Designing an antibody Fv against a DUF192 domain-containing protein

The target is a DUF192 domain-containing protein, or possibly one domain of it. Its binding site spans a helical stretch and nearby strands and loops, mixing hydrophobic side chains with several arginines.

Target sequence: MKAGVIYRHEQPIVPMAWRADQPWSRLRGLLGRPPLTERGSQALWLVPCGGVHTFGMAYALDIVFLDRKGQIIDWFERLEPWHMRHCTGAYQTVEFAAGSLNWLNPEQGETWQWRST

Starting Fv: VH: QVQLVESGGGVVRPGRSLRLSCAASGFTFSNSEMNWVRQAPGKGLEWVAYISAMGDSIYYRDSVKGRFTISRDDSKNTLYLQMNSLRTEDTAVYYCARFRYDIDLFTFELIVDSVWGLGTTVTVSS VL: DIVMTQSPLSLSVTPGEPASISCRSSQSLDGDDGLTFLDWYLQKPGHSPQLLIYLVSNRFSGVPDRFSGSGSGTEYTLKISRVEAEDVGVYYCMQASDDSPTFGQGTKLEIK

Folding the sequences together gives this model.
């Protein structure tokens, strides 16, 4: 996985975001690796990805769904273990520790970008 | 039906260039990472290059870095390999390949698959 | 890069007899999460490679149950319980749990 930062326009909003864009890293990410432990400051960015699940995970997630251009389509707060979510039209998915979206305040149509460190 | 078809191979002298193409059909090409894998005559398989679905993450084996360029055109469902400064050790059959590791969101089952083309032959000799 | 070393490089097997192919990695392929991206391929004469076993021990769709995979750490094994004539070809292990996939050098299986 690659380390990077999530930007809202030109403003950094998530200082440690791992990007999983290889088949093996994306599968590992979908299975909850690496664990997200710091609210608001850590994320896992999955590409291509239109849905996630928490099967076998020990913690809940906050989730943001993005289209191919990085525009927010939808989000879901506190996906408890043993559940799934998907979003029609999503191409990218960003996972956070549950509670993170309270600080980030995602809005529909807003654009987020991942940039490598 | 999922299919990958390579083309652009041929016989060239050392130091010359070739461009390989791989036409994809039967799947959503823009959602797939793609690879080139080669096989020298009588030898084993050797991974060459990788490109992510977005096209923004690219890796090469060390022996081809700086000489080969992988690229994609999603509007044409085509993967490319530009091979410059060819050497005799680049002589091989070149395959394009898709490796998939995924989870079905509804059944929670692993989905693992690979699709290979038939290959195109590159011969580099004096 | 992770180096994959296969043994033997060549097998000659009587039909109906078992075969065993080993693959050793230069470093552990074990993940903290129990995922090991170690796959086995068969390349039949005149064909491109085909997937047999994925993630150490899972048979790909349509692969007969006489094929099985096992291993952990740096040691992995493909077993064929009863070799048939259609099993002729070159077998490769592949690791994909690092930045670059790498293949073993191949094991040629022939019928006596």
């Amino acid at each position: 996985m690659k380390a990077g930062v999530i930007y809202r326009h030109e403003q950094p909003i998530v200082p440690m975001a791992w990007r999983a864009d290889q088949p093996w890293s994306r599968l590992r990410g979908l299975l909850g690796r690496p664990p997200l432990t710091e609210r608001g400051s850590q994320a896992l960015w999955l590409v291509p990805c239109g849905g996630v699940h928490t099967f076998g995970m020990a913690y809940a997630l906050d989730i943001v769904f993005l289209d191919r251009k990085g525009q927010i389509i939808d989000w879901f707060e506190r996906l408890e273990p043993w559940h799934m979510r998907h979003c029609t039209g999503a191409y990218q998915t960003v996972e956070f520790a549950a509670g993170s979206l309270n600080w980030l305040n995602p809005e529909q149509g807003e654009t987020w970008q991942w940039r490598s460190t | 039906q999922v299919q990958l078809v390579e083309s652009g191979g041929g016989v060239v002298r050392p130091g010359r260039s070739l461009r390989l193409s791989c036409a994809a059909s039967g799947f959503t090409f823009s959602n797939s990472e793609m690879n080139w894998v080669r096989q020298a005559p009588g030898k084993g398989l050797e991974w060459v290059a990788y490109i992510s679905a977005m096209g923004d993450s690219i890796y090469y084996r060390d022996s081809v870095k700086g000489r080969f360029t992988i690229s994609r055109d999603d509007s044409k469902n085509t993967l490319y390999l530009q091979m410059n400064s060819l050497r005799t050790e680049d002589t091989a059959v070149y395959y394009c390949a898709r490796f998939r590791y995924d989870i079905d969101l509804f059944t929670f089952e692993l989905i693992v698959d690979s699709v290979w083309g038939l290959g195109t032959t590159v011969t580099v000799s004096s | 890069d992770i180096v994959m070393t296969q043994s033997p490089l060549s097998l000659s097997v009587t039909p109906g007899e078992p075969a065993s192919i080993s693959c050793r990695s230069s470093q552990s392929l074990d993940g903290d999460d129990g995922l090991t991206f170690l796959d086995w391929y068969l390349q039949k004469p005149g064909h491109s490679p085909q997937l047999l076993i994925y993630l150490v021990s899972n048979r790909f769709s349509g692969v007969p149950d006489r094929f099985s995979g096992s291993g952990s750490g740096t040691e992995y094994t493909l077993k064929i319980s009863r070799v048939e004539a259609e099993d002729v070809g070159v077998y490769y292990c592949m690791q994909a749990s690092d930045d670059s996939p790498t293949f073993g050098q191949g094991t040629k299986l022939e019928i006596k």

Residues marked heavy or light belong to the antibody, and numbering is sequential along each chain. All structures and binding changes here are computed, with no measurement to confirm them. Each variant is built on, and compared with, the best design so far, called the template.

Heavy Ala53 rests against target Pro48. What does the bulkier heavy p.Ala53Ile do?

Result: Predicted affinity decreases. Isoleucine keeps target Pro48 and adds Tyr91, but other contacts shift, and heavy Ser57 loses its hydrogen bond to target Lys2. The branched side chain may displace its loop.

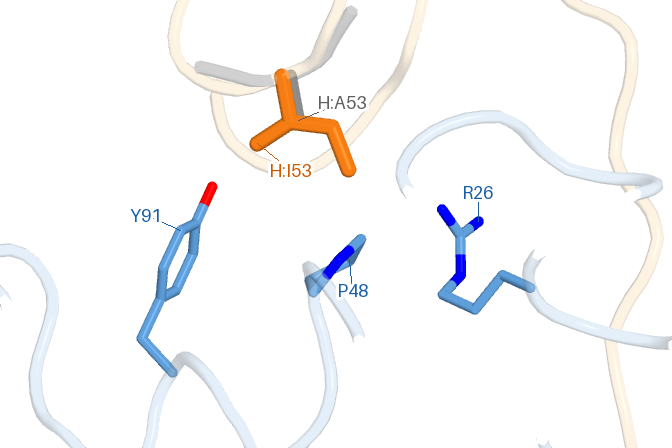
Heavy p.Ala53Ile, with the old side chain in gray, the new one in orange, and target Arg26, Pro48 and Tyr91 in blue. These views use one predicted model apiece and draw its polar contacts as dashes; the text goes by what most predictions agree on, which may be fewer bonds.

Heavy Met54 lies against target Val47 and Tyr91, and light Ala96 against target Trp24. What follows from heavy p.Met54Tyr with light p.Ala96Met?

Result: Predicted binding is greatly reduced, and the complex cannot be modelled reliably. Either larger side chain could crowd the interface.

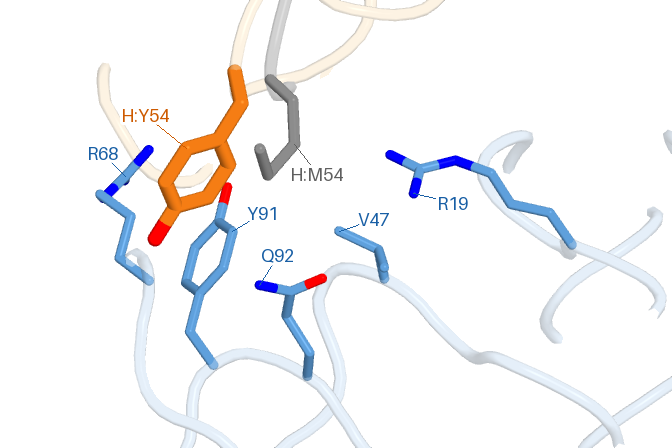
Heavy p.Met54Tyr, overlaid on the template's pose, with target Val47, Tyr91 and Gln92.

Heavy Phe99 only grazes target Pro23. How does adding a hydroxyl through heavy p.Phe99Tyr play out?

Result: The predicted effect is negative. Tyrosine brushes target Pro23 and Trp24, while heavy Ile103 loses contact with target His53. The hydroxyl may disturb the packing of heavy CDR3.

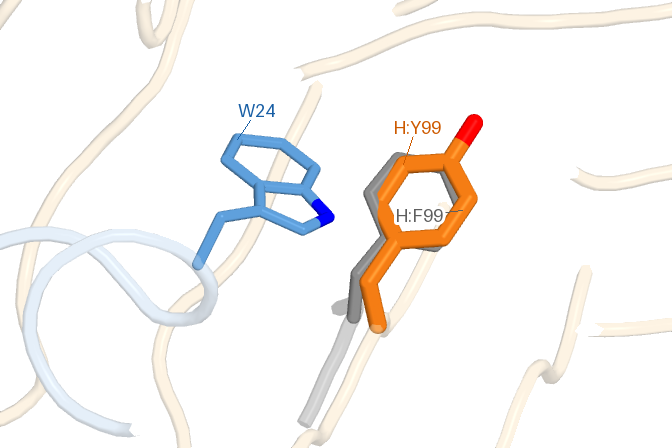
Heavy p.Phe99Tyr beside target Trp24.

Light Phe37 meets target Trp24, Leu27 and Arg28. What happens with the smaller, still hydrophobic light p.Phe37Val?

Result: The variant is predicted to bind more weakly. Valine reaches only target Trp24, suggesting that it is too short to span this face of the helix.

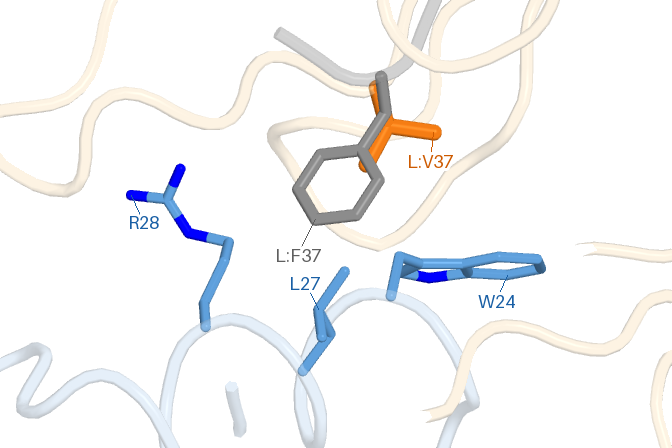
Light p.Phe37Val with target Trp24, Leu27 and Arg28.

What if light p.Phe37Glu replaces that same ring with an acid near target Arg28?

Result: Predicted affinity falls steeply, and no dependable pose emerges. Any attraction to the arginine probably fails to repay the cost of placing charge against hydrophobic neighbors.

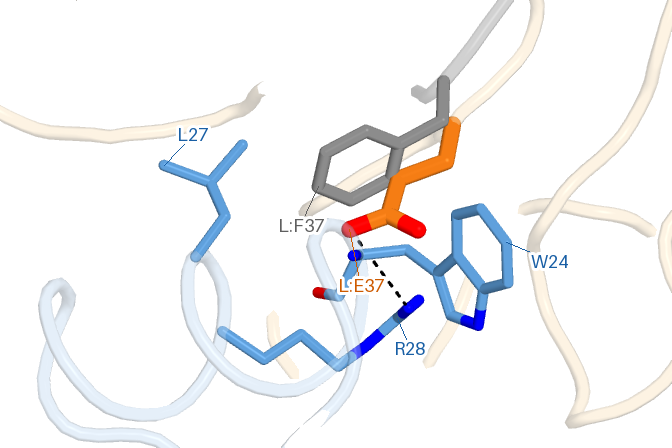
Light p.Phe37Glu with target Trp24, Leu27 and Arg28.

Heavy Asp102 makes faint contact with target Leu27 and Leu30. How does an aromatic ring fare here, in heavy p.Asp102Tyr?

Result: The predicted effect is strongly negative, with the binding geometry uncertain. The sparse original contacts do not explain this, though the aspartate might support the loop's shape.

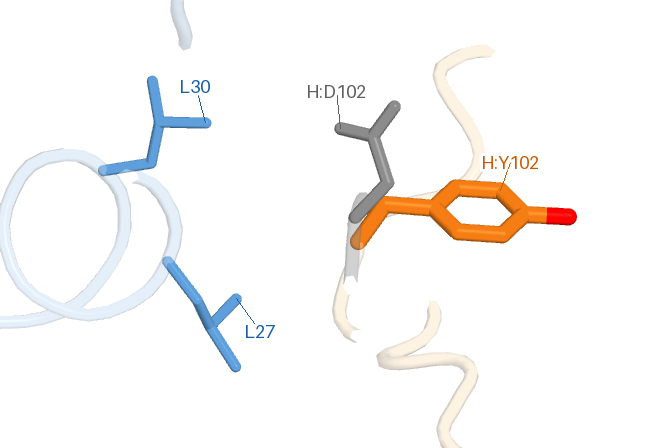
Heavy p.Asp102Tyr near target Leu27 and Leu30.

What comes of pairing heavy p.Met54Val, at the contact with target Val47 and Tyr91, with heavy p.Phe99Gln, at the edge of target Pro23?

Result: Predicted affinity decreases sharply, leaving no trustworthy model of the complex. Shorter reach at heavy 54 or lost aromatic packing at heavy 99 could be responsible.

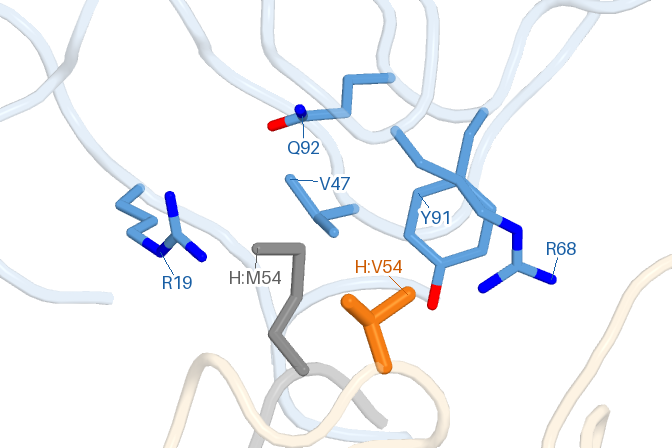
Heavy p.Met54Val with target Val47, Tyr91 and Gln92.

Light p.Phe37Gly removes the side chain that touches target Trp24, Leu27 and Arg28. What is the effect?

Result: This variant is predicted to bind far more weakly, and its placement is unresolved. Valine, glutamate and glycine all trail phenylalanine, which suggests that a broad hydrophobic surface matters here.

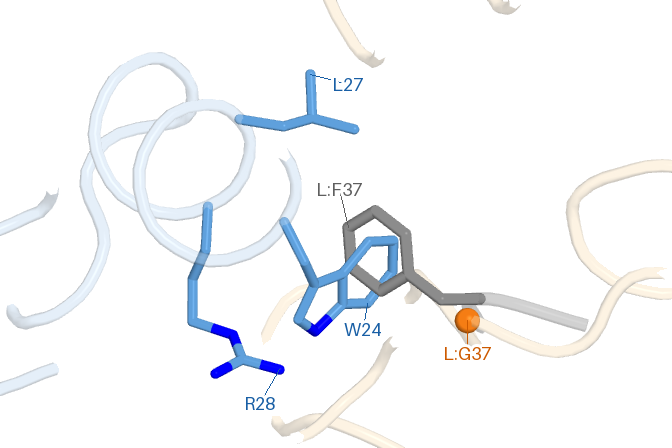
Light p.Phe37Gly with target Trp24, Leu27 and Arg28.

Heavy Ser52 just reaches target Asp21, and heavy Phe106 leans on target Met84. How do heavy p.Ser52Tyr and heavy p.Phe106Asn perform together?

Result: Predicted binding is much reduced, without a reliable structure to inspect. Crowding by tyrosine and loss of the hydrophobic contact are both plausible causes.

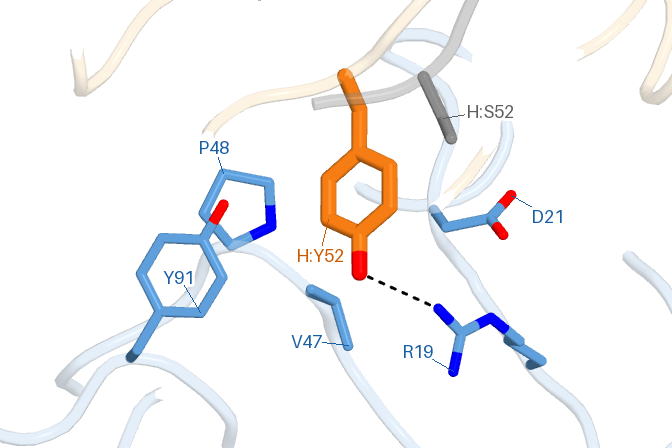
Heavy p.Ser52Tyr among target Arg19, Asp21 and Pro48.

Heavy Glu33 touches target Pro23 and forms a salt bridge with target Arg26. What if heavy p.Glu33Tyr is combined with heavy p.Ser52Arg, next to target Asp21?

Result: Predicted affinity falls a long way, and the pose is in doubt. Removing the salt bridge may be costly, as may adding a bulky cation near the target's arginines, but the two cannot be separated.

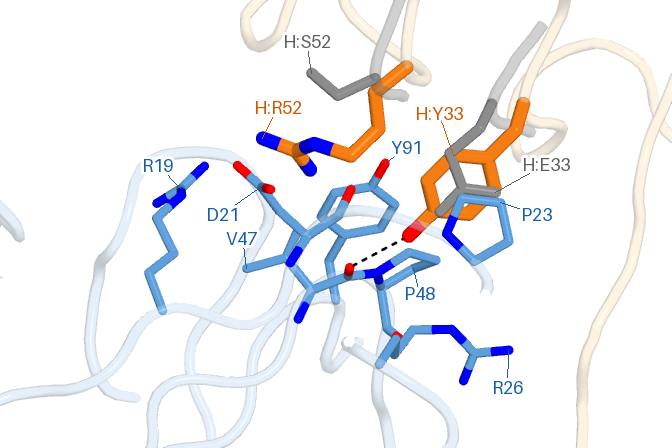
Heavy p.Glu33Tyr and p.Ser52Arg with target Asp21, Pro23 and Arg26.

Heavy Phe108 contacts target His53 and Phe55, while light Leu35 contacts target Arg28 and Leu31. What do heavy p.Phe108Arg and light p.Leu35Phe bring?

Result: Predicted binding is reduced. The arginine retains only target Phe55, and the new phenylalanine only target Leu31. Each seems to fit less fully than the residue it replaces, although their shares of the loss are unknown.

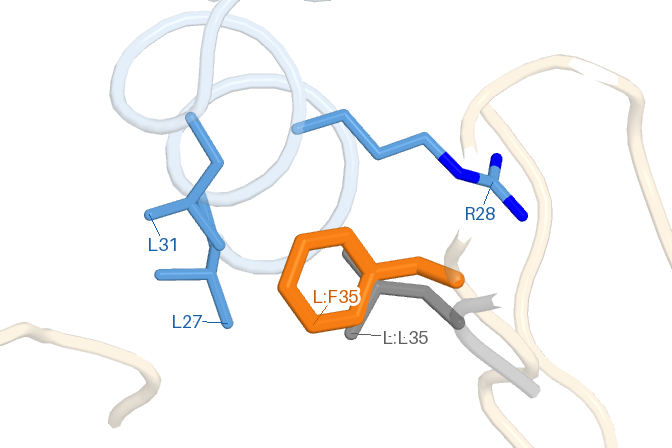
Light p.Leu35Phe with target Leu27, Arg28 and Leu31.

Heavy Ser52 still sits at the fringe of target Asp21. What does heavy p.Ser52Asn do alone?

Result: Predicted affinity increases, and this variant becomes the template. Asparagine forms a hydrogen bond to target Asp21, and heavy Met54 picks up target Gln92. The amide appears to supply the reach that serine lacks without the bulk of tyrosine or arginine.

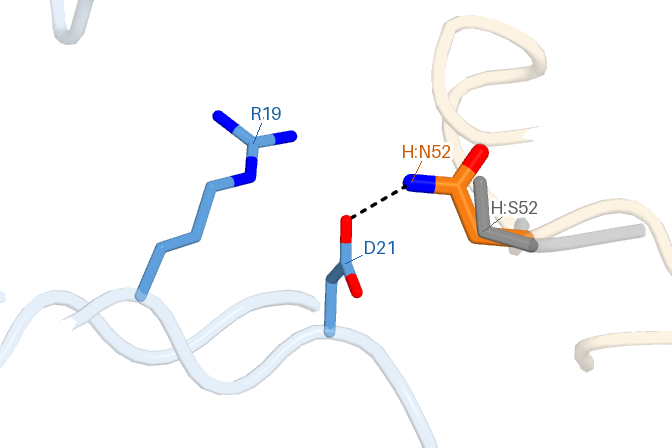
Heavy p.Ser52Asn beside target Arg19 and Asp21.

Heavy Asp56 forms a salt bridge with target Arg19 but lies near the like charge of target Asp21. Light Ser97 has no consistent target contact. What happens with heavy p.Asp56Glu plus light p.Ser97His?

Result: Predicted binding is essentially unchanged, so neither substitution is kept. Glutamate preserves the bridge and avoids the like charge, while histidine skims target Arg28. Losses elsewhere, including the hydrogen bond from heavy Ser57 to target Lys2, may cancel any benefit.

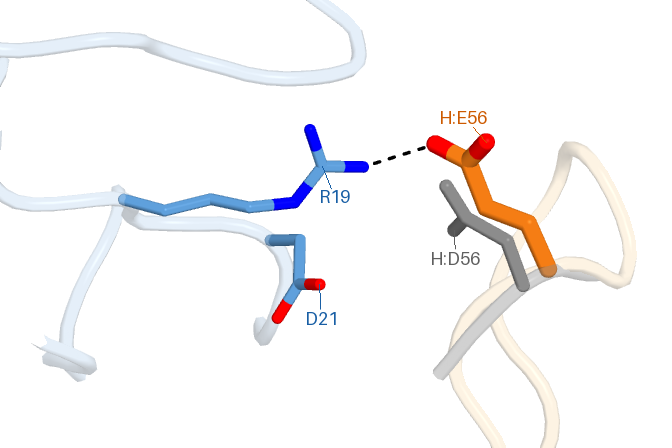
Heavy p.Asp56Glu beside target Arg19 and Asp21.

Heavy Glu33 engages target Pro23 and Arg26, whereas light Asp98 has no stable target partner in this template. What about exchanging the acids, with heavy p.Glu33Asp and light p.Asp98Glu?

Result: The predicted effect is positive, and both substitutions join the template. Heavy Asp33 keeps the packing and salt bridge, light Glu98 grazes target Gln22, and light Asp33 gains a backbone hydrogen bond with target Arg33. The Fv may sit more snugly, but neither substitution can be credited alone.

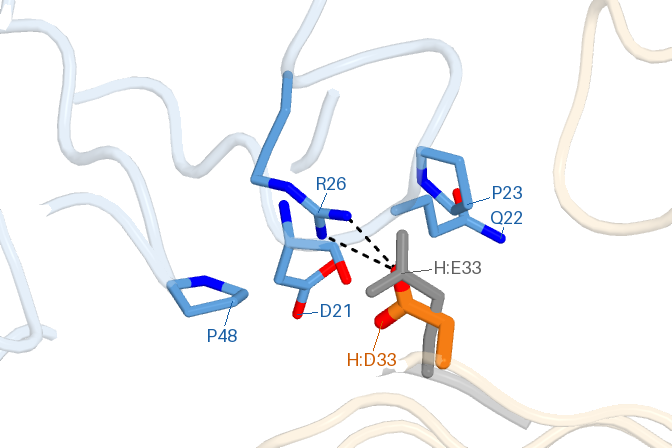
Heavy p.Glu33Asp with target Gln22, Pro23 and Arg26.

Heavy Asn31 lightly touches target Pro48 and Tyr91. How does the smaller heavy p.Asn31Ser compare?

Result: Predicted affinity stays about level, and the template keeps asparagine. Serine settles against target Pro48, but either small polar residue seems to serve.

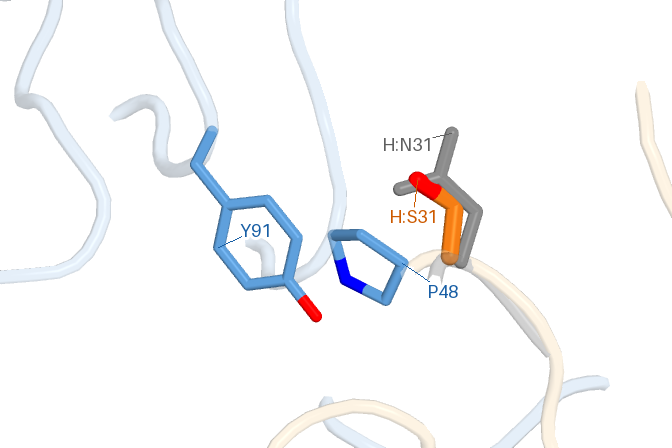
Heavy p.Asn31Ser near target Pro48 and Tyr91.

In the current template, light Pro101 has only marginal contact with target Trp24. What does light p.Pro101Leu change?

Result: The variant is predicted to bind more tightly and becomes the template. Leucine packs against target Trp24, and fuller coverage of that ring probably outweighs a lost contact between heavy Leu105 and target His53.

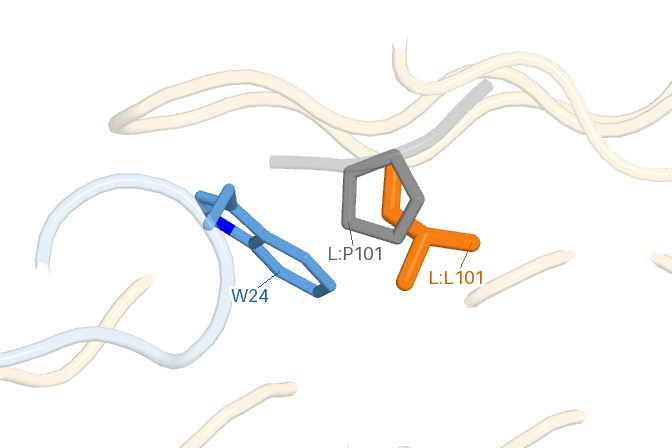
Light p.Pro101Leu beside target Trp24.

The best design overall carries heavy p.Glu33Asp, heavy p.Ser52Asn, light p.Asp98Glu and light p.Pro101Leu. Its predicted binding is greatly improved over the start, and its interface is modelled with confidence.

Final Fv: VH: QVQLVESGGGVVRPGRSLRLSCAASGFTFSNSDMNWVRQAPGKGLEWVAYINAMGDSIYYRDSVKGRFTISRDDSKNTLYLQMNSLRTEDTAVYYCARFRYDIDLFTFELIVDSVWGLGTTVTVSS VL: DIVMTQSPLSLSVTPGEPASISCRSSQSLDGDDGLTFLDWYLQKPGHSPQLLIYLVSNRFSGVPDRFSGSGSGTEYTLKISRVEAEDVGVYYCMQASEDSLTFGQGTKLEIK

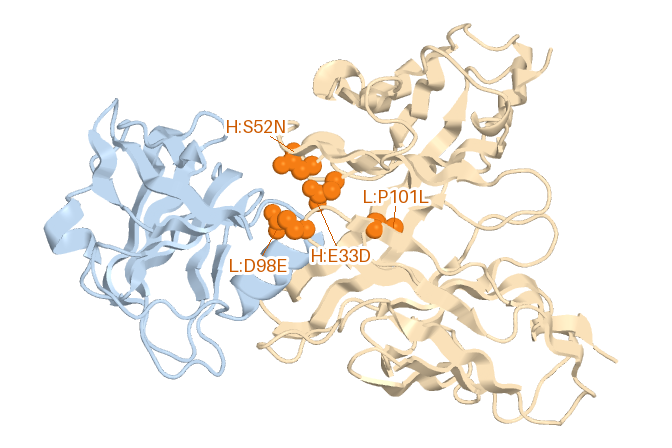
The final complex, with the target in pale blue, the Fv in pale orange and the side chains that differ from the start as orange spheres.

For this target, the predictions favor hydrophobic cover over the helix bearing Trp24, Leu27 and Leu31. That means an aromatic ring at light 37 and leucine at light 101, alongside light Leu35 and Ala96 and heavy Tyr101, Ile103 and Leu110. Heavy Leu105, Phe106 and Phe108 extend the cover to target Val52, His53, Phe55 and Met84.

Around this patch, the favored design meets arginines with acids: heavy Asp33, Asp56 and Asp74 pair with target Arg26, Arg19 and Arg68, respectively, and light Asp33 with target Arg28. A compact hydrogen-bond donor, heavy Asn52, reaches the backbone of target Asp21, while light Glu98 engages target Met1 and Gln22 in the final model.

The predictions argue against shrinking or charging light Phe37, and against isoleucine at heavy 53 or tyrosine at heavy 99 or 102. On the less direct evidence of paired substitutions, they also discourage removing the acid at heavy 33, putting bulky residues at heavy 52, replacing heavy Met54, enlarging light Leu35 or Ala96, and making heavy Phe106 or Phe108 polar.